The surface this binder covers, on an N-acetyltransferase domain-containing protein, consists of an exposed strand edge, a neighboring helix and the loops around them. The strand offers backbone hydrogen bonds, and beside it lies a hydrophobic patch with a polar, charged rim.

Target sequence: MPDCEISFNLSRIDFRSTSDLLMASYWGSGRSDETHRRAFANSLCAGAYIGGKQVGFGRAITDRTVFAYLADIIVWPEHRGRGIGTRLVQALIDHPDCKTVTHWSLATNDAHSVYEKLGFKPSTDGRYMRLDRIAPAE

Starting minibinder, 82 residues: MKKTIRERLKELREKLRDVIEIYYGYDEELVDILEEILKGDFYEDEDDDLVLKRDEFTAIFTERNSLIIIKKDGDITIFILN

Backbone model:
């Protein structure tokens, strides 16, 4: 997919389409446009483009120095199965601002093989802890 | 196995010709940048990345075949050329 451009210019992101697609995903159900606007503004955001048309999105929550968490990696349905999600993740990892980041993490229900090809491994030592909270009403 | 600088540039340039064809007549700034990359002299930095510096952009080609284009206005575009 050499024709897939990954751009980190947030102003190029089709917010309507991206936010709608994320809210239709199994992990983004229940979010609002306001949630996405705040989340994107506080993340390193990537768009994937073919011939100037957006076909994917991804973001990293990161201090750009030590840690990054990959979130909201999503590809338009008609473009899935073409390696676009993998390219979004690799481009986020290779972003020059993140050159010193050595600790990349994510959670996935159904894409383990995609991330394993990029060198991710499941955590096996139980050191990661999780707290689930009910978010305040928007 | 580490590829030579010459081998890496050959692979980069072969793939870039396909990319240029896609953007020709559509994004002239990007085409101009990619054409400079086809002919420019890269040097290897201390991290084994190949670097081309120009007034309007810096191009970095990594060992994972990511071509990173940093424009002078700060915009960043990456192509994954596997």
């Amino acid at each position: 997919m050499p024709d897939c451009e990954i751009s980190f210019n947030l102003s190029r992101i089709d917010f309507r389409s991206t936010s709608d697609l994320l809210m239709a995903s199994y992990w983004g159900s229940g979010r609002s446009d306001e949630t996405h606007r705040r989340a994107f503004a506080n993340s390193l955001c990537a768009g994937a483009y073919i011939g100037g048309k957006q076909v994917g999105f991804g973001r990293a929550i990161t201090d750009r120095t030590v840690f990054a968490y990959l979130a909201d990696i999503i590809v338009w349905p008609e473009h899935r199965g073409r390696g676009i999600g993998t390219r979004l993740v690799q481009a986020l990892i290779d972003h020059p601002d993140c050159k010193t980041v050595t600790h990349w993490s994510l959670a996935t229900n159904d894409a383990h093989s995609v991330y394993e090809k990029l060198g991710f491994k499941p955590s096996t030592d139980g050191r990661y802890m999780r707290l689930d909270r009910i978010a305040p009403a928007e | 196995m580490k590829k030579t600088i010459r081998e890496r540039l050959k692979e980069l340039r072969e793939k870039l010709r396909d990319v240029i064809e896609i953007y020709y007549g559509y994004d002239e700034e990007l085409v101009d940048i990619l054409e400079e990359i086809l002919k420019g002299d890269f040097y290897e930095d201390e991290d084994d990345d190949l670097v081309l510096k120009r007034d309007e952009f810096t191009a970095i080609f990594t060992e994972r075949n990511s071509l990173i284009i940093i424009k002078k206005d700060g915009d960043i575009t990456i192509f994954i050329l596997n």

Every structure and binding outcome here is a computational estimate, with no measurement behind it.

The binder lays its fifth strand along that edge, its Ile76 and Ile78 pairing backbone to backbone with target Phe8 and Ile6. Its fourth strand and an adjacent loop meet the target's helix and the loop beyond.

What happens with R64H/D75N? The variant badly underperforms the starting design in silico, with no reliable placement on the target. Binder Arg64 normally forms a salt bridge with target Asp94 and a backbone hydrogen bond with target Gln90, while binder Asp75 hydrogen-bonds to target Asn9. The shorter, mostly neutral histidine probably loses the bridge, though either change could be responsible.

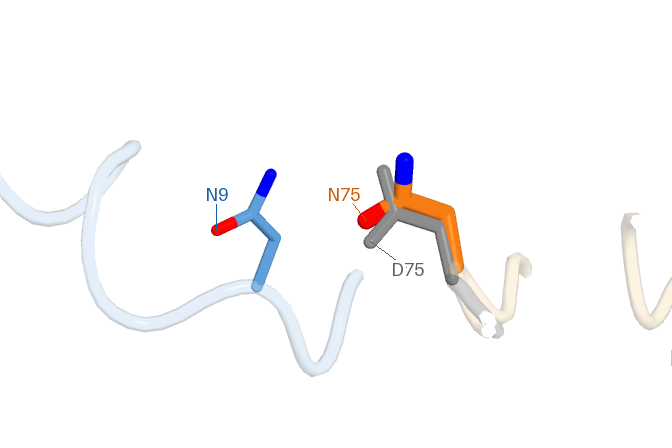
D75N near target Asn9, overlaid on the earlier pose, with the old side chain gray, the new one orange and the target blue. The close-ups each come from a single predicted structure, whose polar contacts are dashed; the text goes by what most predictions agree on, which may be fewer bonds.

How about D45K/I76Q? The calculation strongly disfavors it and finds no convincing complex. Binder Asp45 has no consistent target contact, whereas Ile76 nestles against target Phe8, His95 and Pro96. Putting a polar amide among those rings is the likelier problem.

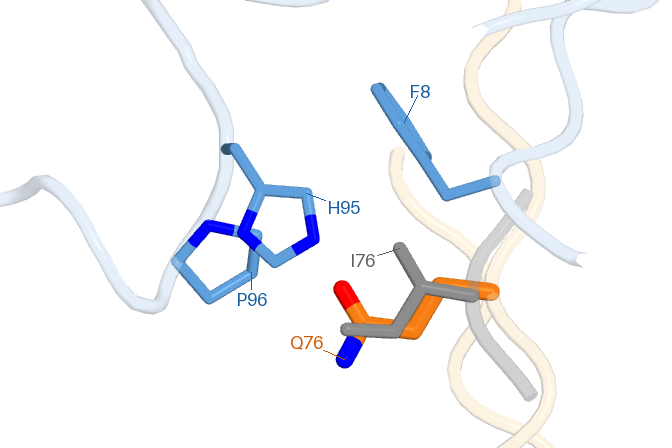
I76Q with target Phe8, His95 and Pro96.

What does I22K/F79N do? It underperforms by a wide margin in silico, leaving the binding mode uncertain. Binder Ile22 only grazes target Asp3, but Phe79 lies across target Cys4 and Glu5. A small, polar asparagine probably cannot replace that broad surface.

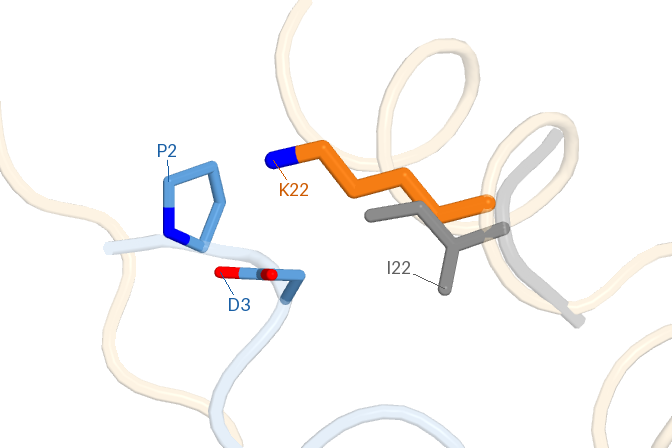
I22K overlaid on the earlier pose, near target Pro2 and Asp3.

Where does D75Q/T77L lead? It is heavily disfavored by the calculation, and no dependable pose emerges. The original binder side chains, Asp75 and Thr77, hydrogen-bond to target Asn9 and Glu5 respectively. Leucine lacks a hydroxyl and glutamine alters both reach and charge, so both contacts may suffer.

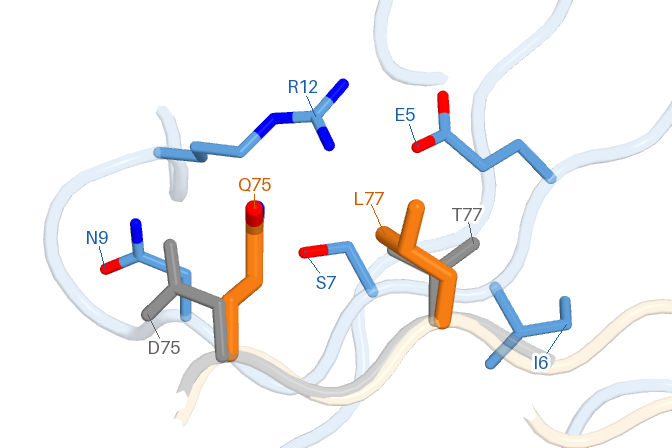
D75Q/T77L overlaid on the earlier pose, with target Glu5, Ile6, Ser7, Asn9 and Arg12.

And R64M/D75A? This variant also falls far behind in silico, without a trustworthy complex. Methionine keeps much of arginine's length but cannot form a salt bridge with target Asp94, and alanine's side chain cannot hydrogen-bond to target Asn9. Either loss could matter.

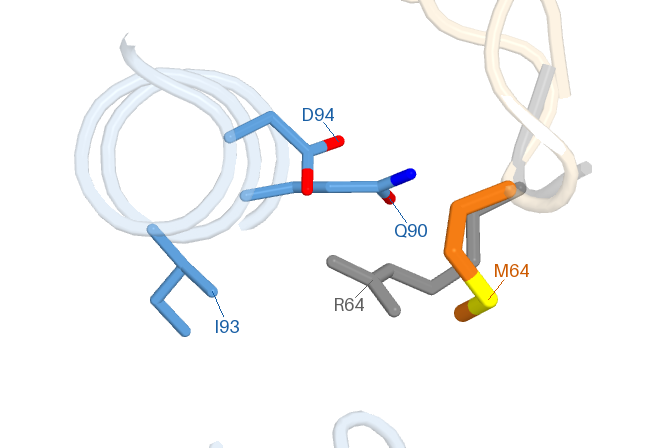
R64M overlaid on the earlier pose, beside target Gln90, Ile93 and Asp94.

What would you expect of Y26V/D75E? It underperforms in silico, though less severely. Binder Glu75 keeps the hydrogen bond to target Asn9, while Val26 only brushes target Gly51 and Gly52, where tyrosine rested against Gly51. Lighter packing or the longer acid might explain the cost.

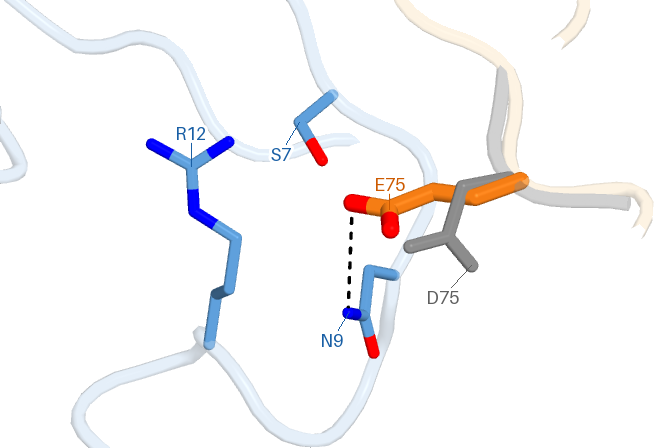
D75E with target Ser7, Asn9 and Arg12.

How does Y26F/N82L fare? The calculation disfavors it. Binder Phe26 makes less contact with target Gly51 than tyrosine does, and Leu82 skims target Asp3 and Arg87, where asparagine skimmed Arg87 and Gln90. These small shifts do not settle the cause.

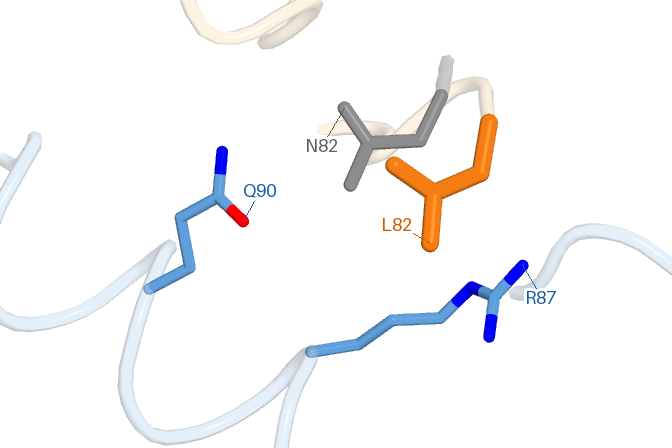
N82L beside target Arg87 and Gln90.

What about I22F/I76V? It outperforms the starting design in silico, and both changes carry forward in the best design so far. Binder Phe22 presses against target Asp3, Ile50 and Gly51, where isoleucine hardly reached Asp3, and binder Tyr23 now rests on Asp3 too. Binder Val76, still hydrophobic and well suited to a strand, preserves isoleucine's contacts. The added packing plausibly explains the gain, although neither change is tested alone.

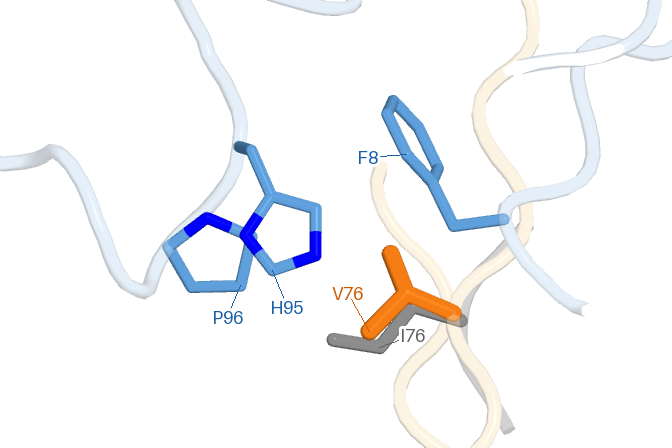
I76V with target Phe8, His95 and Pro96.

From this design, what does V19Y/F22N bring? The calculation has no clear preference, so neither change is kept. Binder Asn22 loses steady contact, and Tyr19 grazes target Glu5 where valine leaned on target Pro2. Binder Tyr23 releases target Asp3 and Arg64 loses its bond to target Gln90, while binder Leu30 gains contact with target Glu5. The contacts do not readily explain the tie, but Phe22 appears dispensable in this combination.

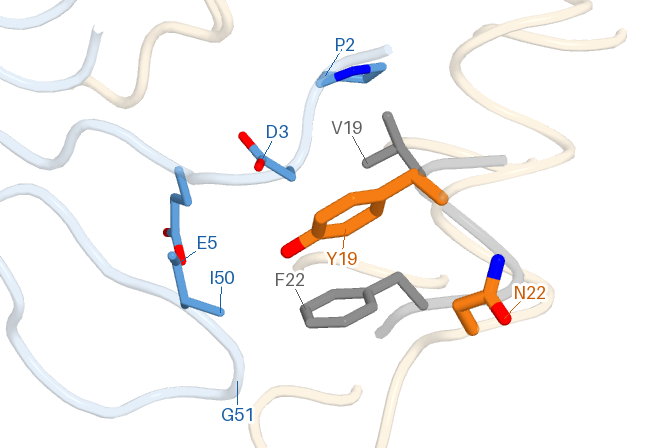
V19Y/F22N with target Pro2, Asp3, Glu5, Ile50 and Gly51.

How does F22L/L81M compare? It runs about level in silico, and the best design so far stands. Binder Leu22 retains only target Gly51, Met81 meets target Pro2 as leucine did, and binder Tyr23 shifts its hydrogen bond and packing from target Asp3 to Glu5. The binder's helix seems to have several comparable arrangements.

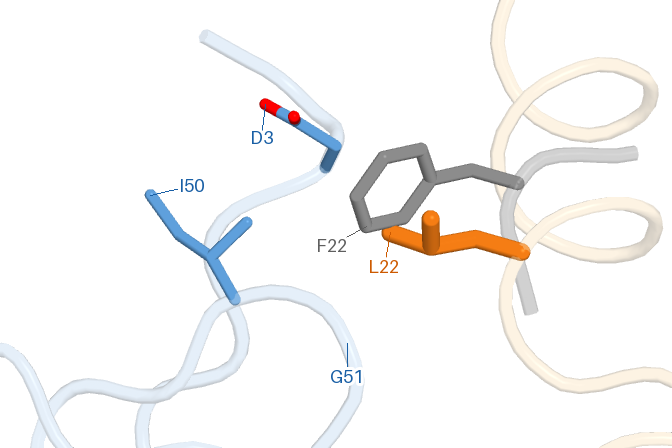
F22L with target Asp3, Ile50 and Gly51.

What follows from S66H/D75Y? It is sharply disfavored by the calculation, with no credible docking. The binder's small Ser66 hydrogen-bonds to target Gln90 and Asp94, and its Asp75 to target Asn9. Bulky rings may crowd out these close polar contacts.

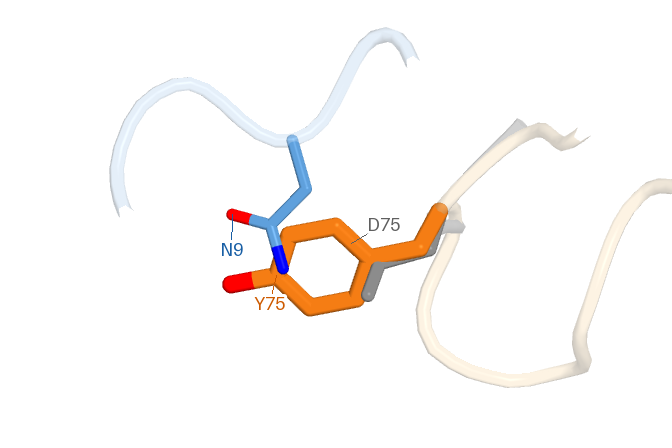
D75Y overlaid on the earlier pose, beside target Asn9.

And V19I/V76Q? It greatly underperforms in silico and cannot be placed reliably. Binder position 19, by target Pro2, gains just one carbon, but position 76 turns polar against target Phe8, His95 and Pro96. Glutamine here has now accompanied a large loss with different partners, which strengthens the suspicion against it.

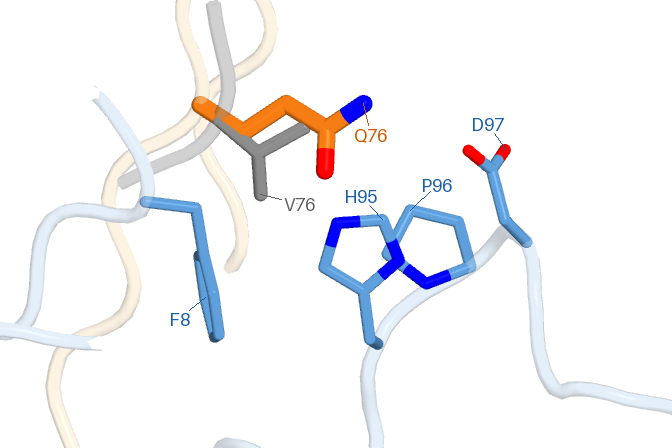
V76Q with target Phe8, His95, Pro96 and Asp97.

What is the effect of K15L/F79S? The calculation disfavors it strongly and leaves the pose unresolved. Binder Lys15 scarcely reaches target Pro2, so the likelier cause is removing the Phe79 ring that covers target Cys4 and Glu5.

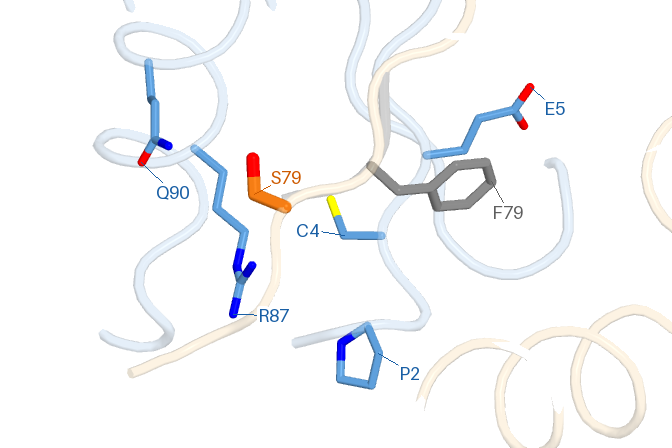
F79S overlaid on the earlier pose, with target Pro2, Cys4, Glu5, Arg87 and Gln90.

Where would you place I68L/T77E? Far below the best design so far in silico, with no secure binding mode. Binder Thr77 sits against target Glu5, so a glutamate there may be repelled. Leucine could also disturb the fit that binder Ile68 makes with target Pro96.

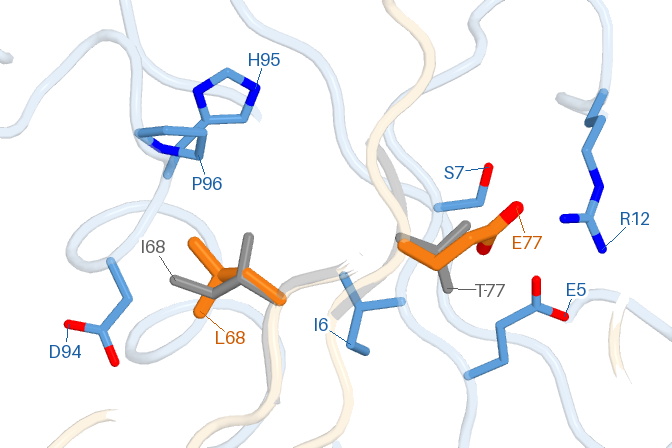
I68L/T77E overlaid on the earlier pose, with target residues including Glu5, Asp94 and Pro96.

What comes of Y26V/I80V? The calculation favors it, and both changes join the best design so far. Binder Val26 settles against target Gly51, which tyrosine only brushes in the preceding design, and binder Tyr23 gains packing and a hydrogen bond to that glycine's backbone. Binder Val80 keeps target Arg87 and Gln90 but gives up Ala91. Since Y26V also appeared in a disfavored variant, its value may depend on neighbors such as Phe22, or its partner changes may decide both outcomes.

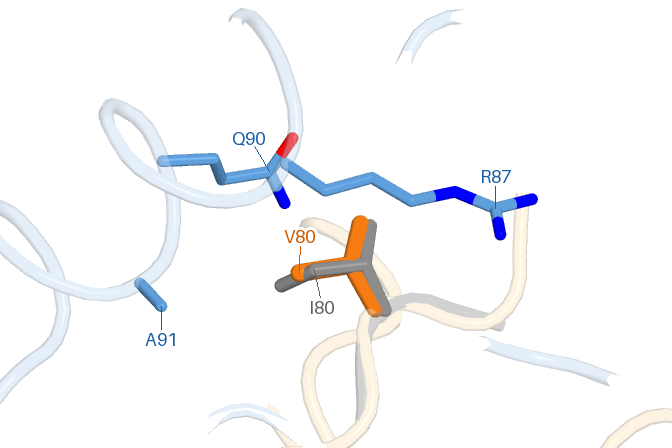
I80V with target Arg87, Gln90 and Ala91.

How does R64Y/F79L turn out? It underperforms severely in silico. Binder Tyr64 loses the salt bridge to target Asp94 and the bond to Gln90, and binder Ser66 loosens its hold on both. Binder Leu79 keeps target Glu5 but loses Cys4. Both the helix and strand contacts thin out, so the cost may be shared.

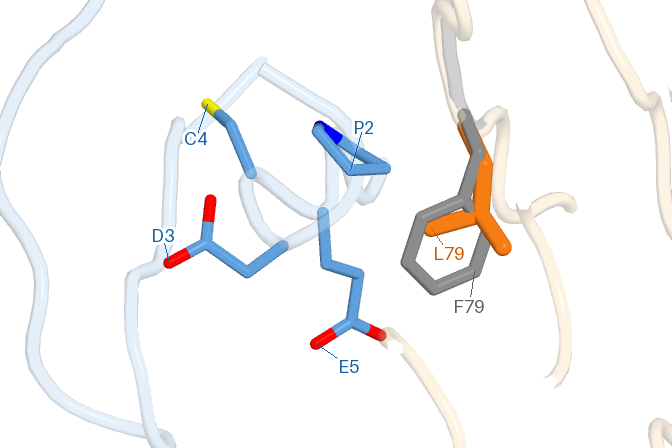
F79L with target Pro2, Asp3, Cys4 and Glu5.

What of R64N/S66T? The calculation disfavors it by a large margin. Binder Asn64 makes no lasting contact, and Thr66 holds target Asp94 but no longer bonds to Gln90. Farther away, binder Tyr23 loses its hydrogen bonds to the backbone of target Tyr49 and Gly51, suggesting that the whole binder shifts.

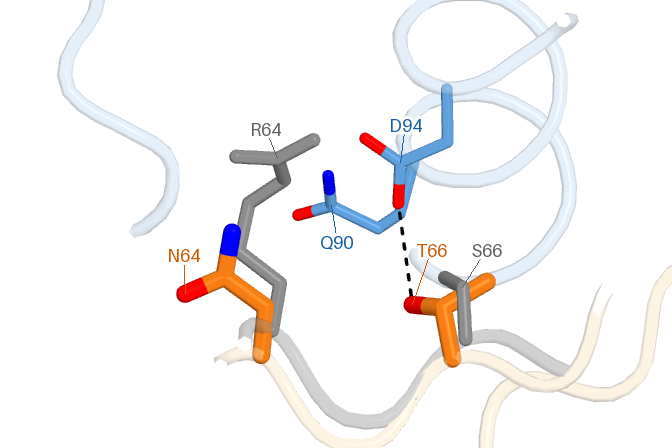
R64N/S66T with target Gln90 and Asp94.

And what does V76E/L81T give? It underperforms drastically in silico, with no believable complex. Binder Leu81 has no stable target contact in the best design so far, so suspicion falls on Glu76, whose charge would have to shed water to lie against target Phe8, His95 and Pro96.

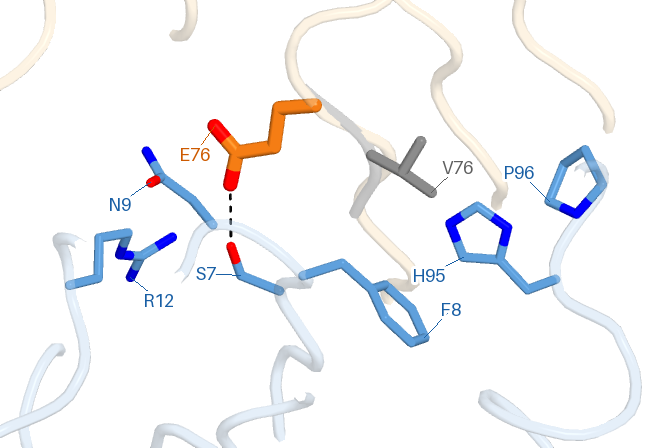
V76E with target Ser7, Phe8, Asn9, Arg12, His95 and Pro96.

The best design overall carries I22F/Y26V/I76V/I80V. It far outperforms the starting design in silico, and its interface is predicted with confidence.

Final sequence: MKKTIRERLKELREKLRDVIEFYYGVDEELVDILEEILKGDFYEDEDDDLVLKRDEFTAIFTERNSLIIIKKDGDVTIFVLN

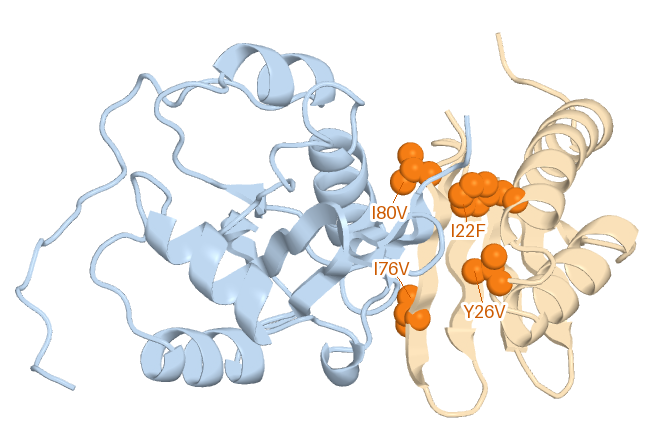
The final complex, with the target pale blue, the binder pale orange and the changed side chains as orange spheres.

So what does this target want from a binder? The predictions favor a strand that pairs with target Ile6 and Phe8 and presents branched hydrophobic side chains: valine or isoleucine at binder positions 76 and 80, and isoleucine at 78. Binder Phe79 covers target Cys4 and Glu5, while binder Ile68 and Ile70 cover target Pro96.

Around that core, they favor binder Arg64 and a small Ser66 facing target Gln90 and Asp94, binder Asp75 facing target Asn9, and binder Thr77 beside target Glu5. Binder Asp47 adds a modelled salt bridge to target Lys99. The binder's helix is more forgiving, with Phe22, Tyr23 and the nearby Val26 gathered around target Gly51 in the best design.

The changes come in pairs, so individual blame remains an inference. Still, the predictions argue against a polar or charged residue at binder position 76, a smaller one at 79, an acid at 77, added bulk at 66, and replacing Arg64 or Asp75.